Designing an antibody Fv against HPr from Ruminococcus

The target was a Ruminococcus protein, or possibly one domain of it, annotated as an HPr component of the phosphotransferase system. The site was a largely helical surface with adjoining loops, combining charged residues with exposed hydrophobic ones.

Target: MFSVPVSIKDKKEMIDMFETLAHFPDTVMMLRNGDNTVDAHSLMGFFTIDEKMPIELLLESEPDDNLKQAISKFAFVNA

Starting Fv: VH: QVQLKQSGPGLVQPSQSLSITCTVSGFSLTDYNVHWVRQSPGKGLEWLGLIGSNGGTKYSPAFISRLSISEDNSKSQVFFKMNSLQADDTAIYFCARHRPLSSDEDKDYWGQGTSVTVSS VL: DIVMTQSQKFMSTTVGDRVSITCKASQNLNEFVAWYQQKPGQSPKLLIYSADDRDTGVPDRFTGSGSGTDFTLTISNMQSEDLADYFCQQLVDIYNPTFGGGTKLEIK

Computed backbone of the complex, before any changes:
Amino acid sequence: MFSVPVSIKDKKEMIDMFETLAHFPDTVMMLRNGDNTVDAHSLMGFFTIDEKMPIELLLESEPDDNLKQAISKFAFVNA
Amino acid sequence: QVQLKQSGPGLVQPSQSLSITCTVSGFSLTDYNVHWVRQSPGKGLEWLGLIGSNGGTKYSPAFISRLSISEDNSKSQVFFKMNSLQADDTAIYFCARHRPLSSDEDKDYWGQGTSVTVSS
Amino acid sequence: DIVMTQSQKFMSTTVGDRVSITCKASQNLNEFVAWYQQKPGQSPKLLIYSADDRDTGVPDRFTGSGSGTDFTLTISNMQSEDLADYFCQQLVDIYNPTFGGGTKLEIK
């Protein structure tokens, strides 16, 4: 199980991330947001995310180079 | 210019397979999903499936048992195959690149359609 | 499957009239509905995305409205070239983005 911390600041970024992940339809991905875990391929699930709480993209395995590059713009680095 | 061009047979006998090739230009299959949709007089538009930019696939539950979508990125081609055709599969079959929800600049592009008749 | 219902399969109209085509969803879609126009022998044409946003080049007489489960495509000042089939599509389940059954506009 791999975890990538991500940042989603508004509705536009939610939709952009959802569509970015939609290019990988057969990759199992989840979003963990506190006690809430949603399917990353569920558009309605994204709208249950509280952007004031930490958000993690959960993957079954280490992302390949294409997926890494696609999600890099959403990556959150905790200082 | 973005273009999707379709080829394949127009007349199919019952229980046979349908194969359609969608050749794309003006974009890379590694950057966009390609969808398949059909239109029939009795049922209107039906979404059939997609192939993702990573080569992964999703199929409509109604067609998953007999539908296969694949690609050859080096030839810019997407291959659609549907098995066990019956008379009610008579339709025009389209490949398409759909406009993303979030992009103001991307557009919806459709192939010209492949008219398929399943003879009795 | 998310079921999209267009209750009127046929609608009769005349040039210059105002026509409203409805689409009802089996669940909440927020604004994530598209409308397509299809004429015989042609590929579908996207008219409206996100419930009320016109695609590039679509005339102002086409207006989308609604959210949640009830959506409407309105054609004001109907033109003869607007005679076509019209389909709604949900984009909430993007791995099964179902269409409505369609509404065919006919001349009265």

All structures and changes in binding came from computation, and none was measured. Numbering runs sequentially along each chain. Antibody residues carry VH or VL, and all others are the target's.

At the start, VH CDR2 lay against target residues His23 to Asp26, VH CDR3 met Ile15, Phe18 and Glu19, and VL covered Leu43, Met44 and Phe47. Each candidate was compared with the parent sequence, meaning the best design up to then.

The first candidate, VL Phe32Tyr with VL Tyr95Trp, ranked far worse. VL Phe32 had rested on Ile15, Leu43 and Phe47, while VL Tyr95 had touched Ala22 and Pro25 and hydrogen-bonded to His41. No reliable complex emerged. A hydroxyl in a hydrophobic patch or an oversized ring could each have been responsible.

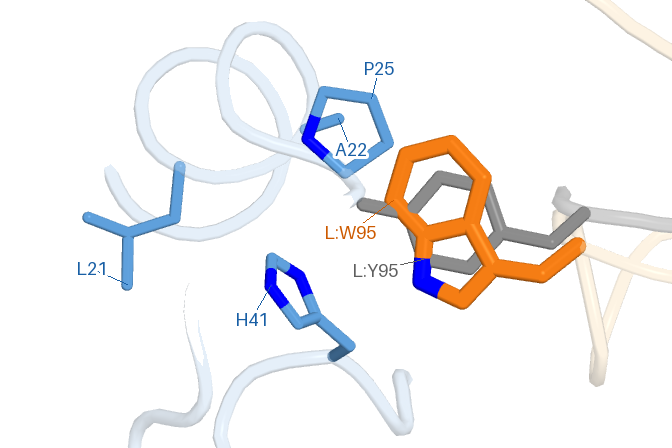
VL Tyr95Trp near Ala22, Pro25 and His41, with the old side chain gray, the new one orange and the target blue. The close-ups each come from a single predicted structure, whose polar contacts are dashed; the discussion ignores those that don't recur across predictions.

With VH Lys58Met, predicted binding was much weaker. This CDR2 lysine had packed against Pro25, and the variant could not be placed with confidence. Perhaps the charge mattered, but that packing contact did not explain the result.

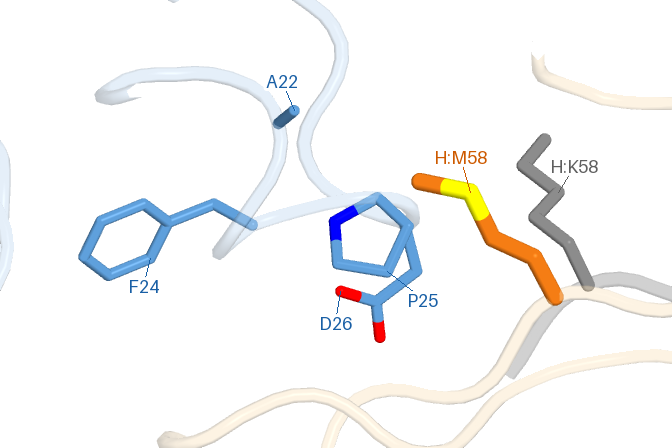
VH Lys58Met near Pro25 and Asp26, with the models superposed.

Pairing VH Leu101Gly with VL Tyr95Val gave a far worse ranking. The leucine had packed on Phe18 and Glu19, with a backbone hydrogen bond to the latter, whereas glycine hardly reached Glu19. Valine still touched Pro25 and His41 but lost Ala22 and the bond to His41. Both smaller residues probably left surface uncovered.

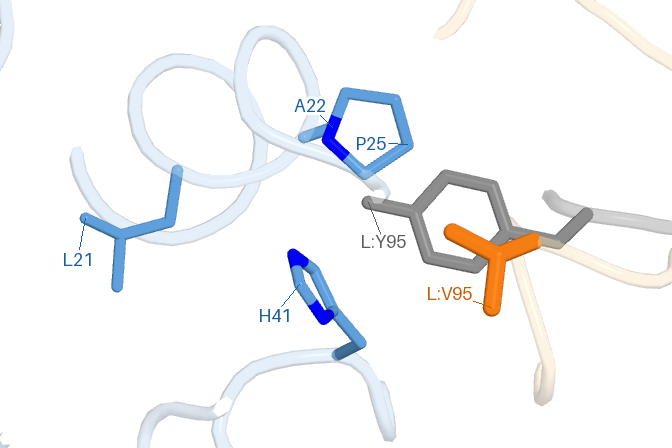
VL Tyr95Val beside Ala22, Pro25 and His41.

VH Ser102Asp, in CDR3, greatly weakened predicted binding. Serine had touched Ile15. Aspartate also met Asp16 and Glu19, bringing its negative charge close to that of Asp16, and the Fv shifted. Repulsion was the likely cause.

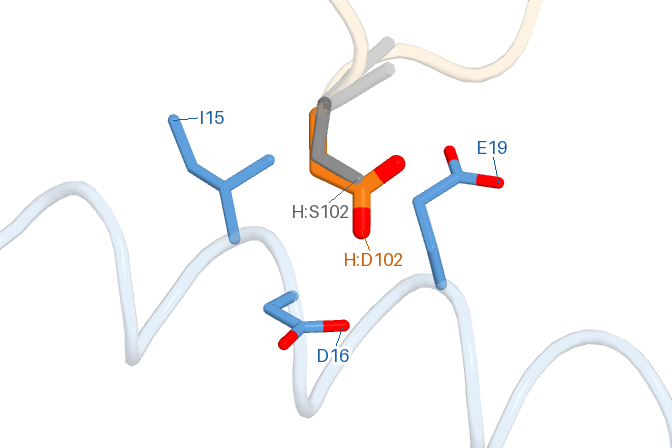
VH Ser102Asp with Ile15, Asp16 and Glu19.

A candidate combining VH Leu50Phe, VH Ser53Glu and VH Ser102Asp ranked far worse, with no dependable binding arrangement. The leucine had touched Pro25, and VH Ser53 had hydrogen-bonded to the His23 backbone. Since the aspartate was damaging alone, the other mutations could not be judged.

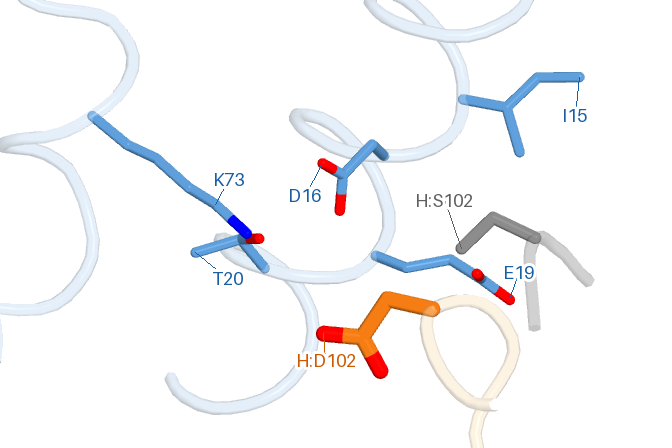
VH Ser102Asp near Ile15, Asp16 and Glu19, with the models superposed.

VH Gly52Ala ranked better and became the parent sequence. Glycine had only grazed His23 and Pro25, and alanine packed against both. Nearby, VH Asn33, Ser53 and Asn54 gained hydrogen bonds to His23, although VH Ser53 lost a backbone bond and VH Leu50 left Pro25. The added methyl group seemed to fill a small gap and reseat CDR2.

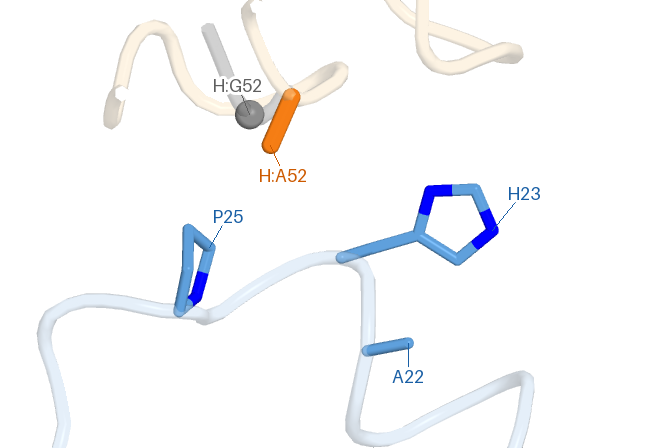
VH Gly52Ala next to Ala22, His23 and Pro25.

Predicted binding was stronger with VH Pro100Arg and VL Asn30Leu, and both were carried forward. Proline had scarcely met Glu19, but arginine formed salt bridges with Asp16 and Glu19 and hydrogen bonds to Thr20 and the Asp16 backbone. In VL CDR1, leucine kept asparagine's contact with Met44 and added Phe47. A cation facing acids and a hydrocarbon facing a greasy patch both made chemical sense, though their shares could not be separated.

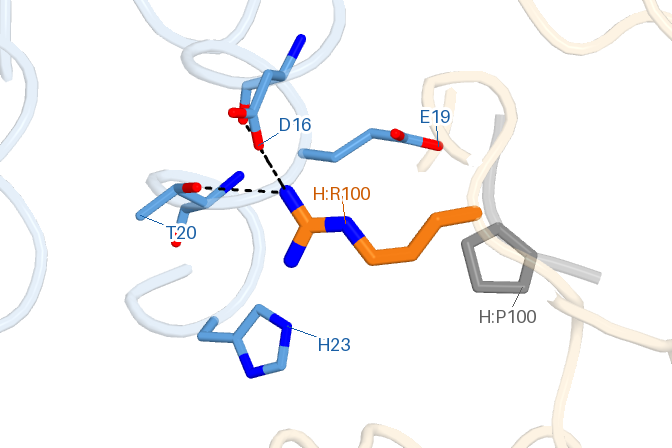
VH Pro100Arg with Asp16, Glu19 and Thr20.

Together, VH Arg99Lys, VL Asp53Asn and VL Leu91Gln ranked far worse. The arginine and leucine had lain at the fringes of Glu19 and Leu43, respectively, and VL position 53 made no lasting contact in either form. The Fv docked differently, with lysine on Val77 and glutamine on Val77 and Asn78. The old contacts were too faint to explain the move.

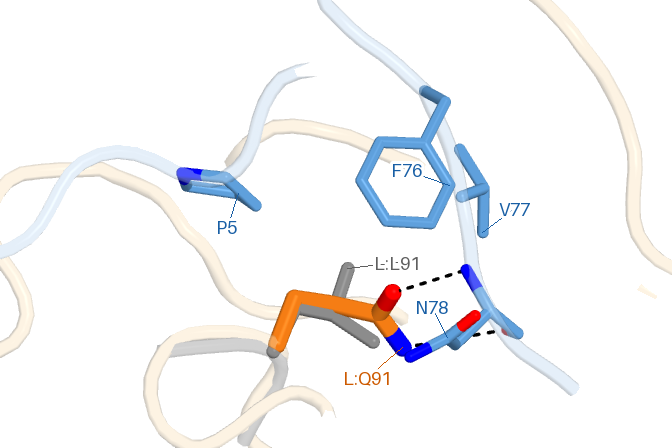
VL Leu91Gln near Val77 and Asn78, with the models superposed.

The combination of VH Asn54Thr, VH His98Leu and VH Arg99Lys ranked better, and all three entered the parent sequence. Threonine kept the hydrogen bond to the His23 backbone and added packing on Phe24, plausibly through its methyl group. VH position 98 stayed clear of the target, and VH Lys99 only brushed Glu19. Other contacts came and went, so no single mutation could be credited, but the lysine was evidently tolerable here.

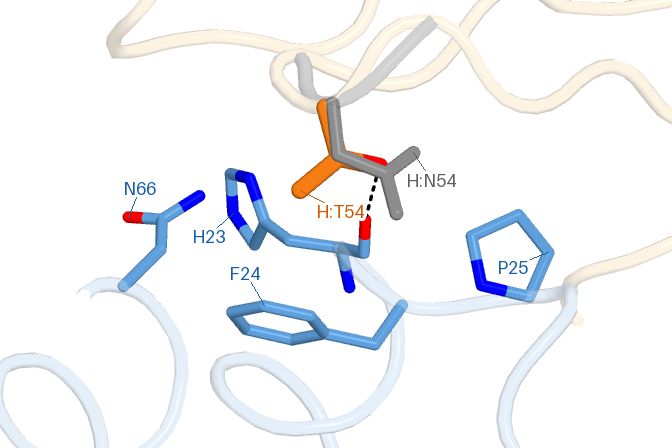
VH Asn54Thr beside His23, Phe24 and Pro25.

VH Asn33Gln with VH Arg100His weakened predicted binding. In CDR1, glutamine bonded to the Ala22 backbone in place of asparagine's contacts with His23. Histidine, shorter than arginine and mostly neutral, kept only the packing on Glu19. Losing the salt bridges probably contributed.

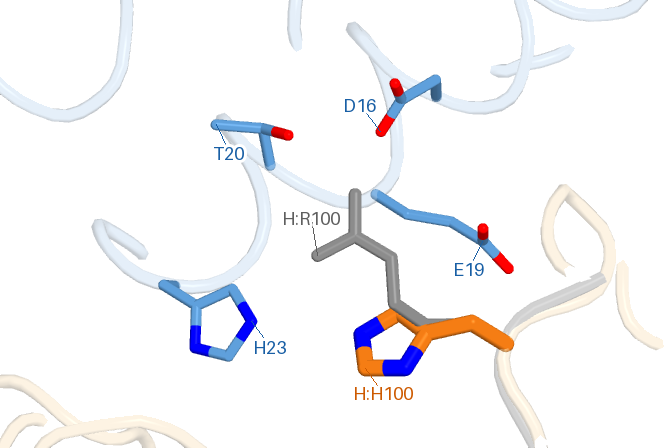
VH Arg100His facing Asp16, Glu19 and Thr20.

VL Pro97Leu left the ranking essentially unchanged and was not kept. Neither residue at this CDR3 position made steady contact with the target. Elsewhere, VH Thr54 gained packing on His23, while VH Asp104 lost its salt bridge with Lys12.

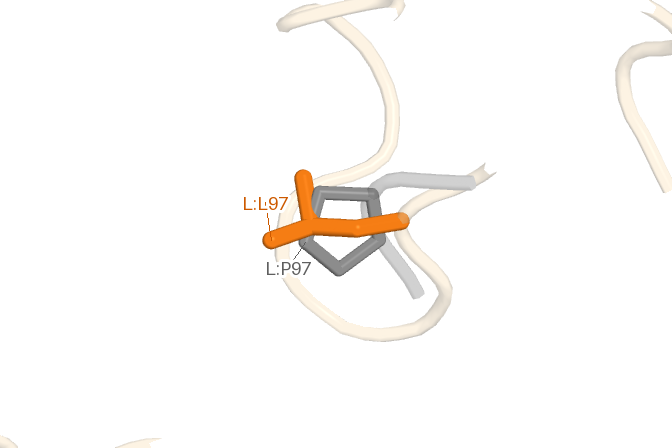
VL Pro97Leu, with no target residue close enough to draw.

The candidate carrying VH Ser102His, VL Leu30Met and VL Tyr95Met ranked worse. Histidine retained serine's contacts with Ile15, Asp16 and Glu19, and VL Met30 still covered Met44 and Phe47. However, VL Met95 could not reproduce tyrosine's hydrogen bonds to His41 and the Ala22 backbone, and VH Arg100 let go of Asp16. Either loss might have outweighed the new contacts nearby.

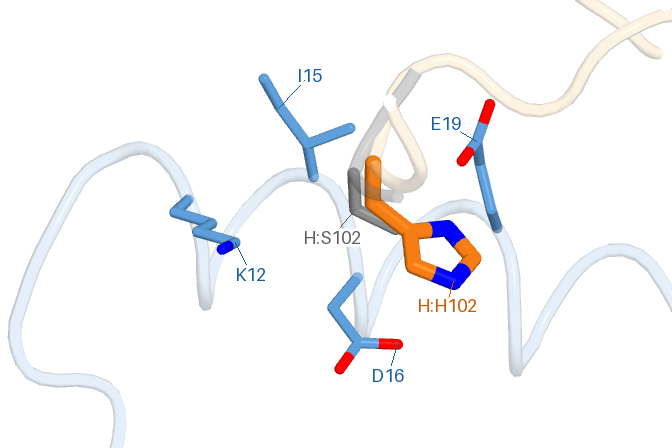
VH Ser102His among Lys12, Ile15, Asp16 and Glu19.

For VH Ser102Gly with VL Val92Asn, predicted binding was far weaker. Serine had hydrogen-bonded to Glu19, and valine had packed on Met44. The Fv adopted another orientation, with glycine just reaching Phe76 and the asparagine backbone bonding to Ser3. Removing a hydroxyl and making a hydrophobic contact polar may both have loosened the original fit.

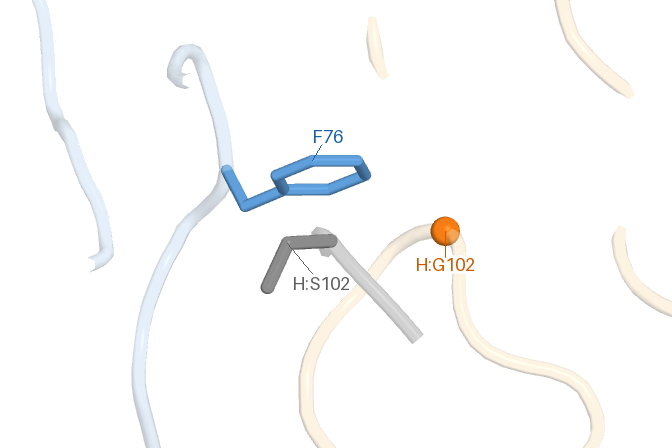
VH Ser102Gly near Phe76, with the models superposed.

VH Gly56His plus VL Ile94Val ranked worse. Where glycine had skimmed Pro25 and Asp26, histidine packed on both and hydrogen-bonded to Asp26, which also gained a salt bridge from VH Lys58. Valine kept isoleucine's contacts with Phe18 and Ala22. The contacts did not explain the decline, though valine may have filled the space less well or CDR2 may have needed glycine's flexibility.

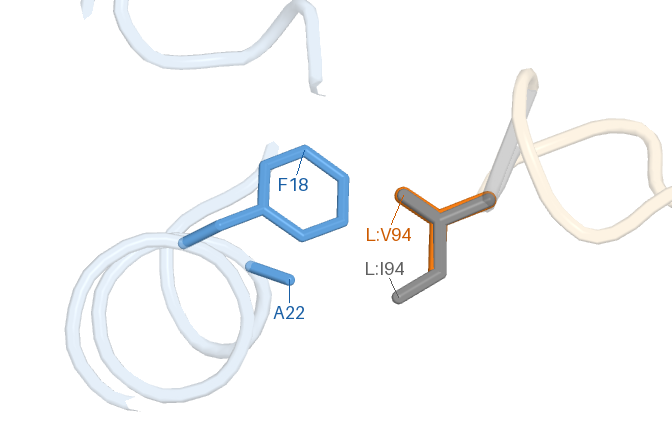
VL Ile94Val against Phe18 and Ala22.

Much weaker predicted binding followed VH Arg100Leu, VL Ile94Thr and VL Tyr95Lys. Leucine touched Glu19 but offered none of arginine's salt bridges or hydrogen bonds. Threonine kept Phe18 and lost Ala22, while lysine lay on Pro25 and His41 without tyrosine's hydrogen bonds. The cost was probably shared between the acidic patch and the surface around Ala22.

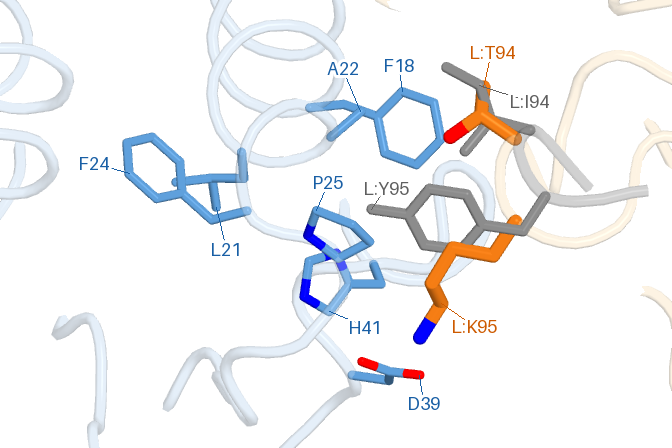
VL Tyr95Lys and VL Ile94Thr near Phe18, Ala22, Pro25 and His41.

VH Ser53Tyr with VH Gly56Ser ranked far worse. Tyrosine packed on His23 but gave up serine's hydrogen bond to it. The new VH Ser56 touched Pro25 and bonded to Asp26, and VH Lys58 again paired with Asp26. Those gains evidently did not compensate, perhaps because the ring crowded His23 or, once more, because the loop preferred glycine.

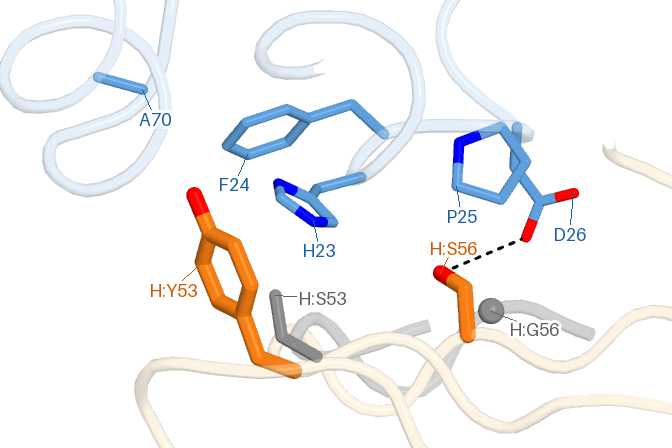
VH Ser53Tyr and VH Gly56Ser along His23, Phe24, Pro25 and Asp26.

The best design overall carried VH Gly52Ala, Asn54Thr, His98Leu, Arg99Lys and Pro100Arg, together with VL Asn30Leu. It ranked far better than the starting Fv, and its interface was predicted with confidence.

Final Fv: VH: QVQLKQSGPGLVQPSQSLSITCTVSGFSLTDYNVHWVRQSPGKGLEWLGLIASTGGTKYSPAFISRLSISEDNSKSQVFFKMNSLQADDTAIYFCARLKRLSSDEDKDYWGQGTSVTVSS VL: DIVMTQSQKFMSTTVGDRVSITCKASQNLLEFVAWYQQKPGQSPKLLIYSADDRDTGVPDRFTGSGSGTDFTLTISNMQSEDLADYFCQQLVDIYNPTFGGGTKLEIK

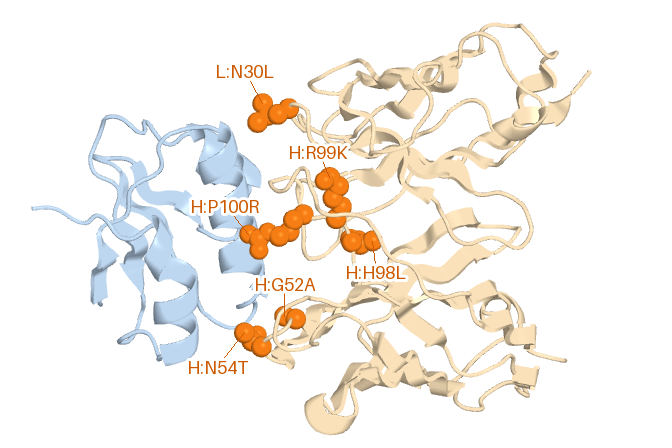
The whole final complex, with the target pale blue, the Fv pale orange and side chains differing from the start as orange spheres.

So what did this target want? At Asp16, Glu19 and Thr20, the predictions favored a long, positive hydrogen-bond donor, VH Arg100, with a neutral polar residue, VH Ser102, beside it. Along His23 to Pro25, they favored compact side chains: alanine at VH 52 for packing, and VH Asn33, Ser53 and Thr54 for hydrogen bonds. Hydrophobic residues at VL 30, 32, 92 and 94 covered Ile15, Phe18, Ala22, Leu43, Met44 and Phe47. VL Tyr95 supplied both a ring and hydrogen bonds around Ala22, Pro25 and His41, while VL Glu31 and VH Asp104 paired with Lys11 and Lys12.

The clearest things to avoid, each tested alone, were aspartate at VH 102 and methionine in place of VH Lys58. Every candidate that replaced VL Tyr95, VL Ile94, VH Arg100 or VH Gly56 also ranked worse, though always alongside other mutations. Overall, the predictions favored filling small gaps and matching charges while preserving the existing hydrogen bonds to His23 and His41.